# Substitutions in a nanobody directed at a DUF7683 protein

The target was a DUF7683 domain-containing protein from Empedobacter.

Target sequence: MQNLSRFIEEYDHSDDSLHNEFELEISTEQILTHLDNFILYDDDYPNEIYDSYRLTLQQIEKLKPFLKENTSLIAGFVKYSYFLTCYADSSK

Starting nanobody, numbered sequentially along the chain: QWQLVESGGGLVQAGGSLRLSCTASGFTFIIFRMGWYRQTAGNEREWVAFIISGGGILYADSVKGRFTISRDNAKNTVYLQMNSLKPEDTAVYYCAAKVIDLGSRLGVKQYWGQGTPVTVSS

Backbone model:
């Protein structure tokens, strides 16, 4: 089984580059329970989220309580887009 | 400008092995995931194996333990090593890449290769 780390990633509209990452302490079950209007892609595995999903403001607000300590996010949708994504972390 | 080019398909007897390759070129976009789907005649395309950008690996239950996906980041190439092949693995195998596309409604776009046929004879 893979250890997964989950992030809100912030991408700059001007060049589609990754600008910032905000680490979450959240499980797949918590994501599926807490996010409204979150529809898994057909090719994601049940109860495991591997893909990257574009987030709405409402979804970011639901995820904020799960941000790691000393992590804060002020969303700027004029300049940035936000994705829920994951990394396999062998150190965990 | 962009290309996804598959190779390595063919005819093989049951129990045999094949190695598929897919090279992505011409992309200036961030690739979120890259991997393989397959499709049999008269059926919808099904996912097989993927590597996500953060290194996570995903296999369909039907191929776990028999197929291995790997990536050469320097070449933007993914490989699918297919061992212990069964007649049920007969399909056209498609390379797929999901990339960032912030101009689109979903913020991502799926790209497909042309497909490489695999036939496993009994």
């Amino acid at each position: 089984m893979q250890n997964l780390s989950r992030f809100i990633e912030e991408y700059d509209h001007s060049d589609d580059s990754l600008h910032n990452e905000f680490e979450l302490e959240i499980s797949t079950e918590q994501i599926l329970t807490h996010l409204d209007n979150f529809i898994l892609y057909d090719d994601d595995y049940p109860n495991e989220i591997y893909d990257s999903y574009r987030l709405t403001l409402q979804q970011i607000e639901k995820l904020k309580p799960f941000l790691k300590e000393n992590t804060s996010l002020i969303a700027g949708f004029v300049k940035y887009s936000y994705f829920l994504t994951c990394y396999a972390d062998s150190s965990k | 400008q962009w290309q996804l080019v598959e190779s390595g398909g063919g005819l093989v007897q049951a129990g045999g092995s094949l190695r598929l390759s897919c090279t992505a070129s011409g992309f200036t976009f961030i690739i979120f995931r890259m991997g393989w789907y397959r499709q049999t005649a008269g059926n919808e395309r099904e996912w097989v194996a993927f590597i996500i950008s953060g290194g996570g690996i995903l296999y369909a239950d039907s191929v776990k333990g028999r197929f291995t996906i790997s990536r050469d980041n320097a070449k933007n190439t993914v490989y699918l090593q297919m061992n212990s092949l069964k007649p049920e693995d007969t399909a056209v195998y498609y390379c797929a890449a999901k990339v960032i596309d912030l101009g689109s409604r979903l913020g991502v776009k799926q790209y497909w290769g042309q497909g490489t046929p695999v036939t496993v004879s009994s």

All structures and outcomes described here are model predictions, and none was tested experimentally.

## CDR contacts around target Arg54 and Tyr50

Round 1 put tyrosine in place of Ser104, a CDR3 residue whose backbone hydrogen-bonded to target Arg54. The predicted outcome for target engagement was a loss relative to the starting design, which served as the baseline. The variant could not be placed reliably on the target; the ring may have been too bulky for this part of the loop.

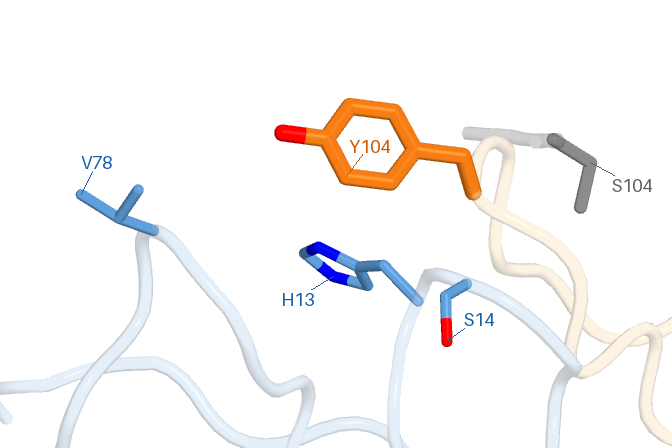
Tyrosine (orange) in place of Ser104 (gray), overlaid on the baseline pose, with target His13, Ser14 and Val78 in blue. Here and below, any dashes link polar atoms that lie close in one sampled model; the description keeps to bonds found in a majority of the models.

Round 2 tested glutamate in place of Ile52, which rested against target Tyr50 from CDR2. Modelled engagement waned, and no dependable binding arrangement emerged. A carboxylate probably suited neither the aromatic ring nor the nearby acidic target residue Asp51.

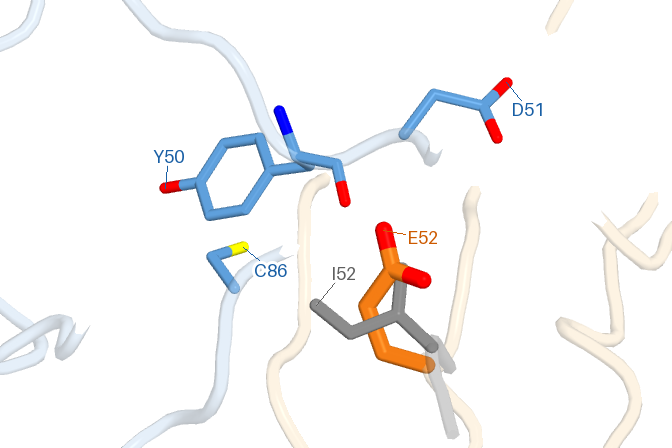
Glutamate in place of Ile52, overlaid on the baseline pose beside target Tyr50, Asp51 and Cys86.

Round 3 combined aspartate in place of Gly54 (CDR2) with lysine in place of Leu106 (CDR3). The glycine had grazed target Tyr87 and Ala88, and the leucine target Arg54 and Phe83. Taken together, the substitutions appeared to disfavor binding in the model, and the complex was poorly defined. Lost backbone freedom or repulsion between the lysine and target Arg54 could have contributed.

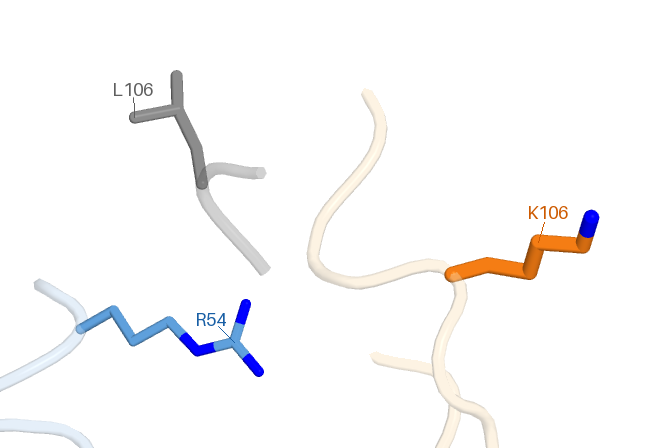
Lysine in place of Leu106, superimposed on the baseline pose with target Arg54.

## The target's acidic loop and Tyr11 surface

Round 4 introduced tyrosine in place of Arg33 (CDR1) and glutamine in place of Leu102 (CDR3). The arginine had formed salt bridges with target Asp43 and Asp51. The leucine had lain against target Tyr11, His13, Asp16 and Phe83, with a backbone hydrogen bond to Arg54. Given both substitutions, the variant was expected to fall short of the baseline in binding. Its contacts were uncertain, and the loss of either charge pairing or nonpolar packing might have been responsible.

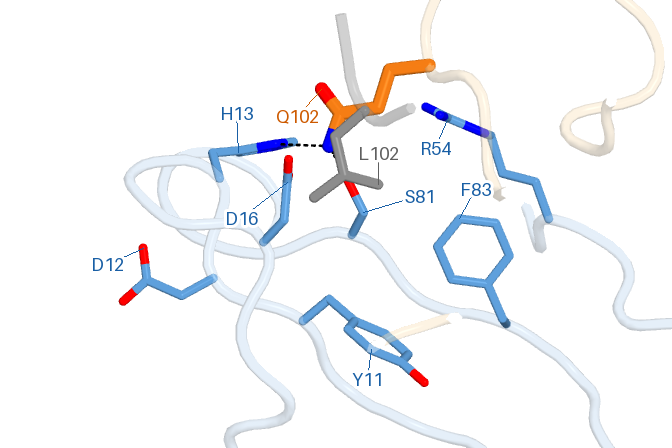
Glutamine in place of Leu102, among target Tyr11, His13, Asp16, Arg54 and Phe83.

Round 5 used phenylalanine in place of Gly54, at the edge of target Tyr87 and Ala88, and tyrosine in place of Ile100, a CDR3 residue packed against target Tyr11. The computed outcome was a loss of engagement, with no trustworthy geometry. Either ring may have demanded more room than was available.

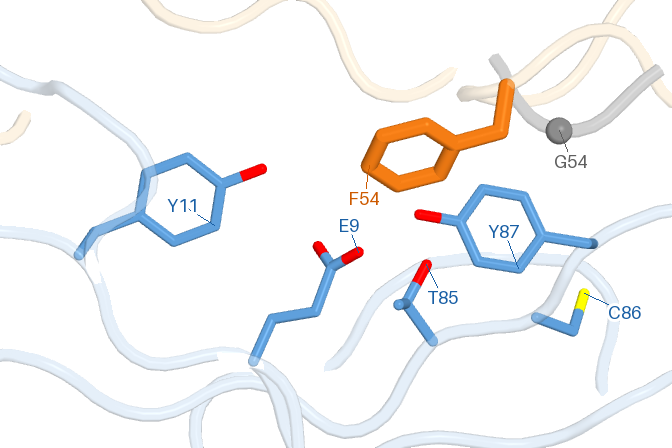
Phenylalanine in place of Gly54, with target Glu9, Tyr11, Thr85, Cys86 and Tyr87.

Round 6 again put tyrosine in place of Ile100, against target Tyr11, now with histidine in place of Asp101, which had only brushed target Asp16. Predicted engagement weakened, and the new contacts could not be established. Tyr100 was common to this variant and the previous one, making it a plausible cause, but it was not tested alone.

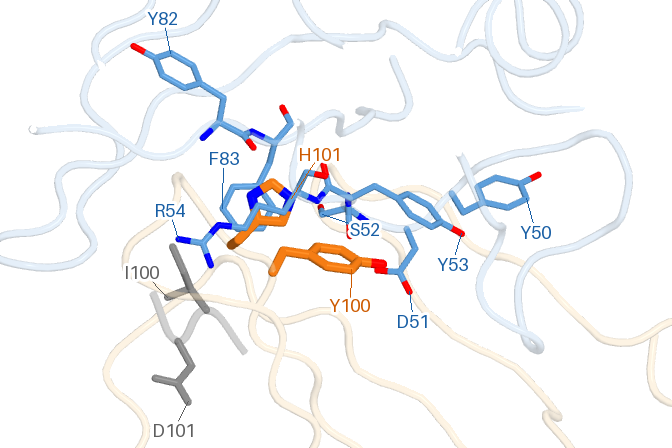
Tyrosine in place of Ile100 and histidine in place of Asp101, overlaid on the baseline pose with target Tyr50 to Arg54, Tyr82 and Phe83.

Round 7 isolated tyrosine in place of Arg33, the salt-bridge partner of target Asp43 and Asp51. Taken on its own, the substitution was predicted to disfavor binding, so the starting design remained the baseline. No convincing complex resulted, probably because a neutral ring could not replace a positive charge between the carboxylates.

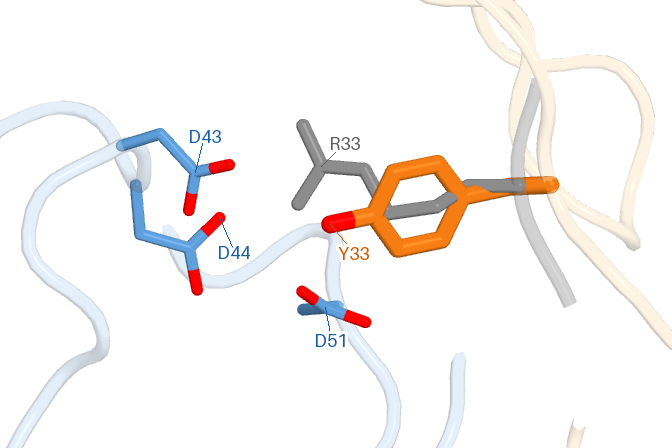
Tyrosine in place of Arg33, superimposed on the baseline pose near target Asp43, Asp44 and Asp51.

## Packing around target Tyr50 and Phe83

Round 8 paired serine in place of Phe29, a CDR1 residue without a consistent target contact, with tyrosine in place of Ile52, which lay against target Tyr50. Given this pair, the variant was expected to far surpass the baseline in binding, and it became the new baseline. Ser29 hydrogen-bonded to target Asp16, and Tyr52 packed against target Tyr50 and Asp51, although binder Val108 lost its packing against target Phe83. Both the new polar contact and the broader aromatic surface may have helped.

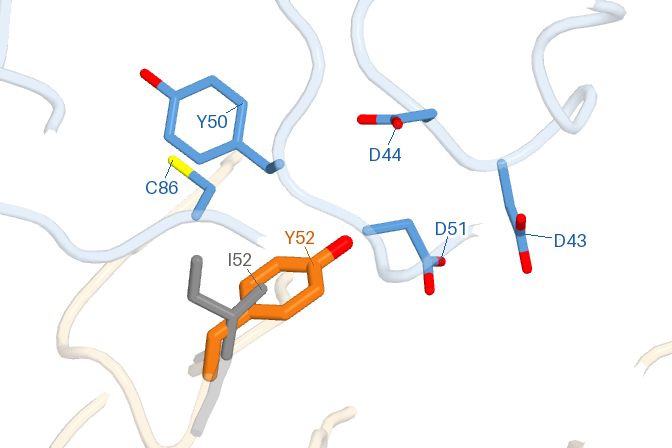
Tyrosine in place of Ile52, with target Asp43, Asp44, Tyr50, Asp51 and Cys86.

Round 9 put asparagine in place of Phe32 (CDR1), which touched target Ser52, and glutamate in place of Tyr52, which covered target Tyr50 and Asp51. The predicted outcome was a large loss of engagement, and the nanobody found no reliable position. As in round 2, an acid near target Asp51 was a likely liability, though the asparagine could also have mattered.

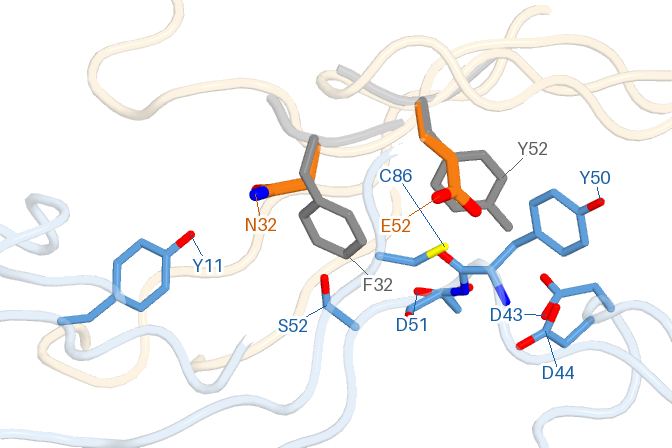
Glutamate in place of Tyr52 and asparagine in place of Phe32, overlaid on the baseline pose with target Tyr11, Tyr50, Asp51 and Ser52.

Round 10 tested threonine in place of Ile100, the neighbor of target Tyr11, with tryptophan in place of Gly107 (CDR3), which skimmed target Arg54 and Phe83. Modelled engagement waned sharply, leaving the interface unresolved. Reduced nonpolar surface at position 100 and crowding at position 107 were both possible causes.

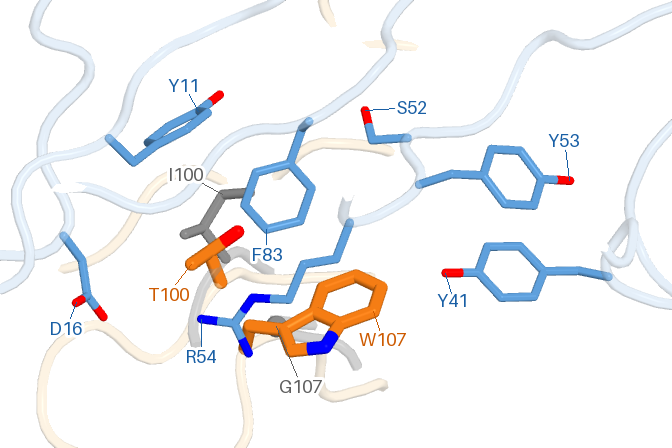
Tryptophan in place of Gly107 and threonine in place of Ile100, superimposed on the baseline pose with target Tyr11, Tyr41, Arg54 and Phe83.

Round 11 examined valine in place of Tyr52, the ring lying across target Tyr50 and Asp51. Taken on its own, valine appeared to disfavor binding strongly in the model. Although no firm contacts could be assigned, the result suggested that hydrophobicity alone was insufficient here and that the reach of the tyrosine mattered.

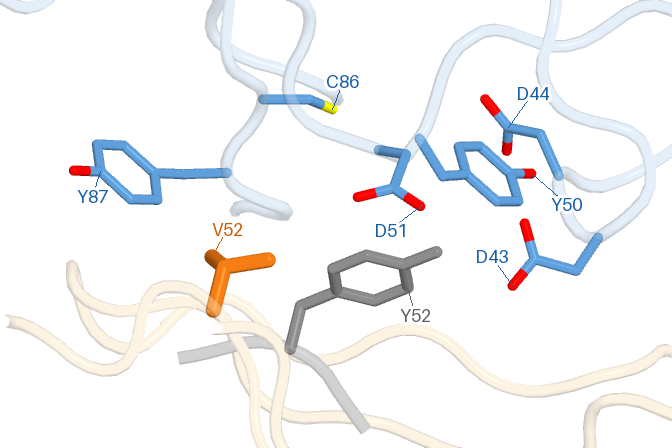
Valine in place of Tyr52, with target Asp43, Tyr50, Asp51, Cys86 and Tyr87.

Round 12 put glutamate in place of Leu102, then nestled among target Tyr11, His13, Asp16, Ser81 and Phe83 and bonded through its backbone to Arg54. Given this substitution, binding was expected to fall far short of the baseline. No credible arrangement was obtained. Burying a charge in this partly aromatic site, beside target Asp16, was probably costly.

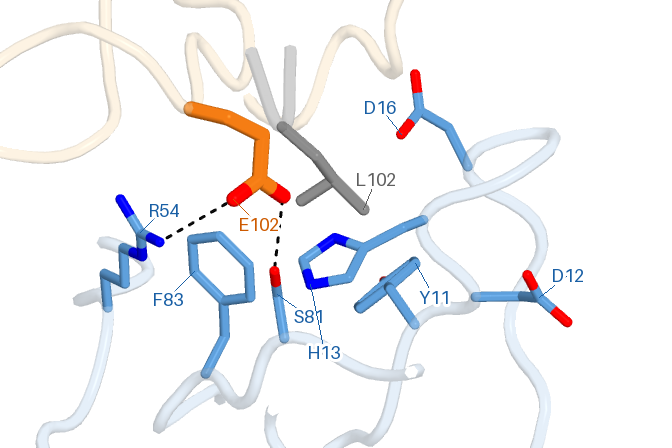
Glutamate in place of Leu102, among target Tyr11, His13, Asp16, Ser81 and Phe83.

## The CDR3 edge and the CDR2 face

Round 13 introduced aspartate in place of Leu106, which made only glancing contact with target Tyr41, Arg54 and Phe83. The computed outcome was a large improvement in engagement, and Asp106 joined the baseline. It touched the same residues just as lightly, so its contacts did not explain the gain. Longer-range attraction to target Arg54 was one possibility, consistent with the loss for the lysine-containing pair in round 3.

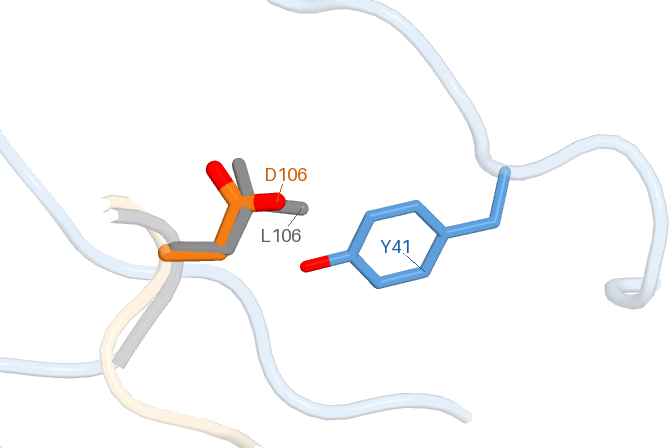
Aspartate in place of Leu106, shown with target Tyr41.

Round 14 combined leucine in place of Tyr59 (CDR2), whose backbone hydrogen-bonded to target Tyr45, with asparagine in place of Asp101, which sat near the like charge of target Asp16. Predicted engagement dropped steeply. Leu59 and Asn101 only brushed those respective partners, and binder Tyr52 lost a hydrogen bond to target Asp51 present in this baseline. Any relief of repulsion may have been outweighed by disturbance of CDR2, but the substitutions were not separated.

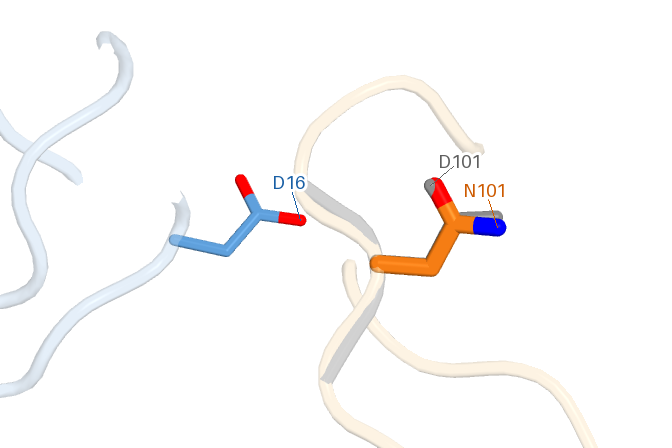
Asparagine in place of Asp101, shown with target Asp16.

Round 15 put arginine in place of Tyr52 and glutamine in place of Gly54. The tyrosine had packed against target Tyr50 and Asp51 and hydrogen-bonded to the latter, while the glycine had shared a main-chain hydrogen bond with target Ala88. Together, the substitutions were predicted to disfavor binding strongly.

The nanobody shifted, leaving Arg52 grazing target Thr85 and Cys86 and Gln54 against target Leu18. Target Asp43 lost its salt bridge with binder Arg33 and its packing with binder Trp47 and Phe50. New packing of binder Ile30, Phe32 and Tyr37 against target Asp16, Tyr11 and Asp43, respectively, apparently did not compensate.

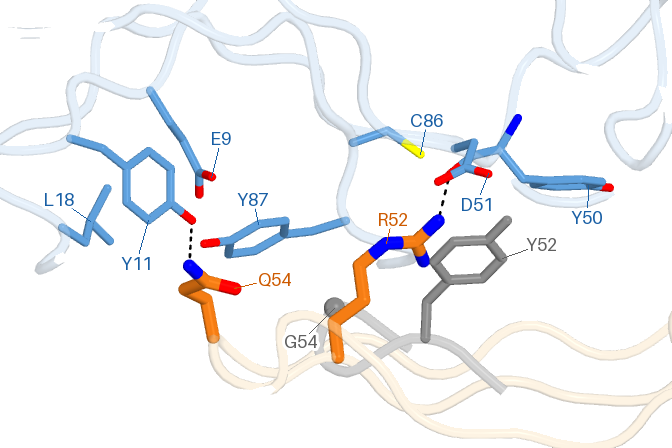
Arginine in place of Tyr52 and glutamine in place of Gly54, with target Leu18, Tyr50, Asp51, Cys86 and Tyr87.

Round 16 tested isoleucine in place of Phe32, which rested on target Ser52, and valine in place of Leu58 (CDR2), which lay against target Tyr45 and Tyr50. Given both substitutions, the variant was expected to surpass the baseline in binding, and both were carried forward.

Val58 kept the same partners, whereas Ile32 only skimmed target Tyr11, Asp51 and Ser52. Binder Lys64 gained a hydrogen bond to target Tyr45, and binder Lys98 gained packing against target Asp51. Hydrogen bonds from binder Tyr52 to target Asp51 and from the binder Tyr59 backbone to target Tyr45 were lost. The smaller side chains may have let their neighbors settle more favorably, though neither could be credited alone.

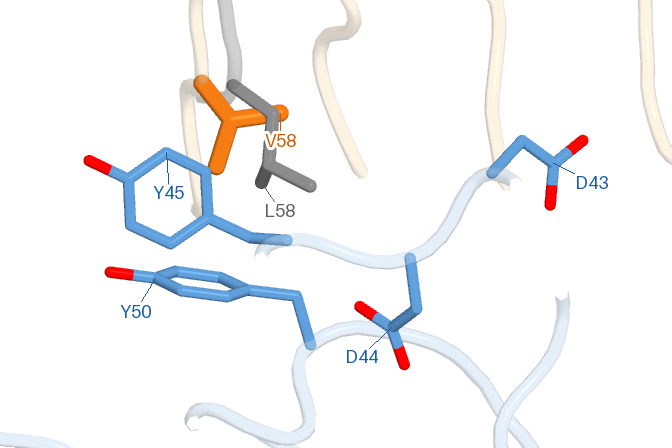
Valine in place of Leu58, with target Asp43, Asp44, Tyr45 and Tyr50.

## Loop contacts along the target's strands

Round 17 put leucine in place of Ile100 and proline in place of Leu102. Both original residues had packed against target Tyr11, Asp16 and Phe83, and Leu102 also reached target His13 and Ser81. The modelled outcome was a large loss of engagement. Leu100 retained target Tyr11 and Phe83, while Pro102 kept only target Asp16 and the backbone bond to Arg54. Binder Ser29 and Ile32 gained packing, but binder Trp47 parted from target Tyr45. Poorer filling of the site around position 102 was a likely contributor.

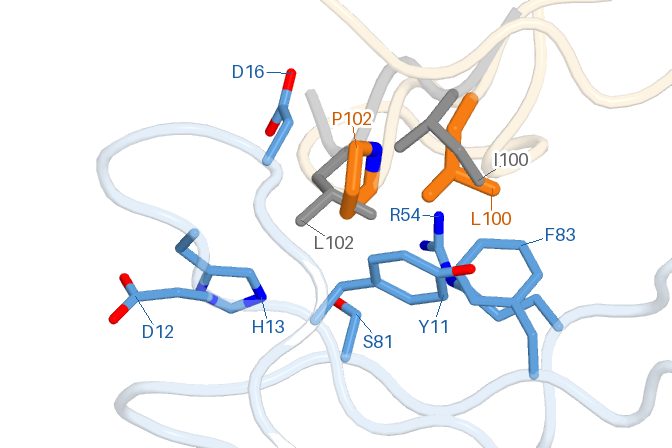
Proline in place of Leu102 and leucine in place of Ile100, among target Tyr11, His13, Asp16, Arg54 and Phe83.

Round 18 paired arginine in place of Ile30 (CDR1), which contacted target Tyr11, with serine in place of Lys98 (CDR3), which packed against and formed a salt bridge with target Asp51. Computed engagement waned greatly. Arg30 made a salt bridge with target Glu9 and hydrogen bonds to target Tyr11 and Tyr87, and the binder Leu102 backbone bonded to target Asp16. However, Ser98 had no lasting contact, binder Ser29 lost its bond to target Asp16, and binder Trp47 left target Tyr45. The added polar contacts may have been worth less than the charge pairing and packing removed.

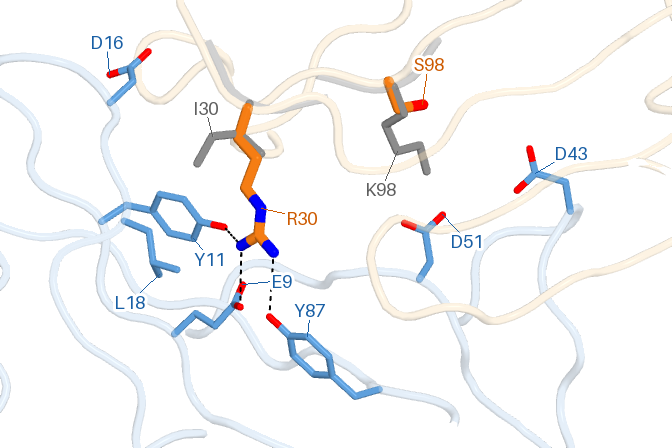
Arginine in place of Ile30 and serine in place of Lys98, with target Glu9, Tyr11, Asp51 and Tyr87.

Round 19 introduced arginine in place of Gly55 (CDR2), on the fringe of target Gln2 and Ala88, and serine in place of Gly107, which lightly touched target Arg54 and Phe83. Taken together, these appeared to disfavor binding strongly in the model, and the variant's placement was uncertain. Such faint original contacts did not explain the loss; either glycine may have supported the shape of its loop.

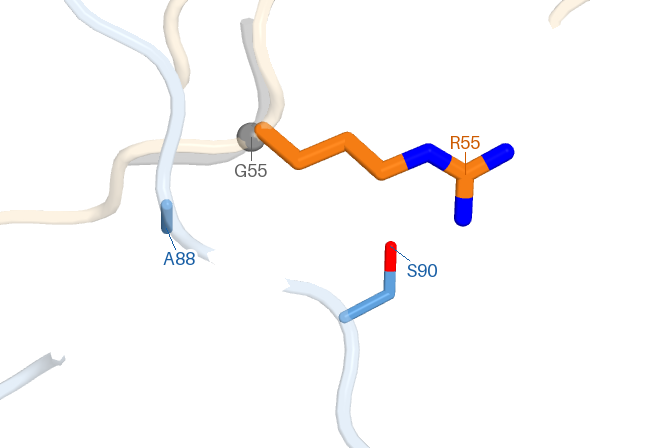
Arginine in place of Gly55, shown with target Ala88 and Ser90.

## The interface as a whole

The round 16 variant ranked highest, with a confidently modelled interface and predicted binding far better than that of the starting design. It carried serine in place of Phe29, isoleucine in place of Phe32, tyrosine in place of Ile52, valine in place of Leu58 and aspartate in place of Leu106.

Final sequence: QWQLVESGGGLVQAGGSLRLSCTASGFTSIIIRMGWYRQTAGNEREWVAFIYSGGGIVYADSVKGRFTISRDNAKNTVYLQMNSLKPEDTAVYYCAAKVIDLGSRDGVKQYWGQGTPVTVSS

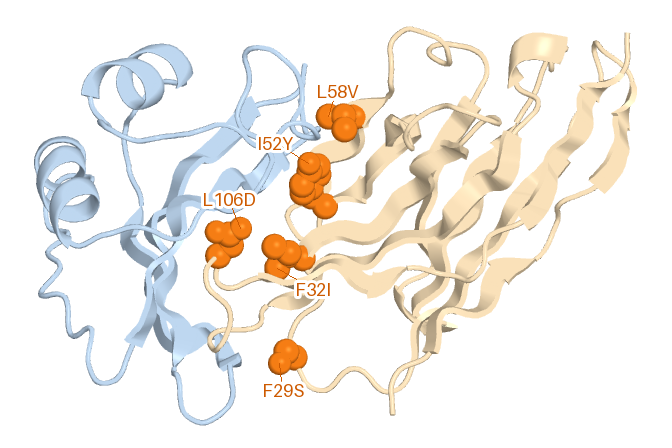
The final complex, with the target in pale blue, the nanobody in pale orange and side chains that differ from the start as orange spheres.

The predictions favored a binder that met the target's acidic loop with positive charge: Arg33 opposite target Asp43 and Asp51, and Lys98 opposite target Asp51. Binder Tyr37, Trp47, Phe50 and Lys64 supported this region but were not varied. Beside target Tyr50, the preferred design had tyrosine at position 52 and a compact aliphatic residue at 58.

Around target Tyr11 and Phe83, the predictions favored keeping the binder's aliphatic Ile30, Ile100 and Leu102, with the backbone at positions 102, 104 and 105 bonded to target Arg54. At the margins, they favored aspartate at 106 and, as part of a pair, a serine at 29 that hydrogen-bonded to target Asp16.

The clearest things to avoid, according to the model, were glutamate at binder positions 52 or 102, valine at 52, and tyrosine at 33 or 104. Replacing Ile100, Lys98 or the glycines at 54, 55 and 107 also accompanied weaker predicted binding, though only in paired substitutions that left the individual causes open.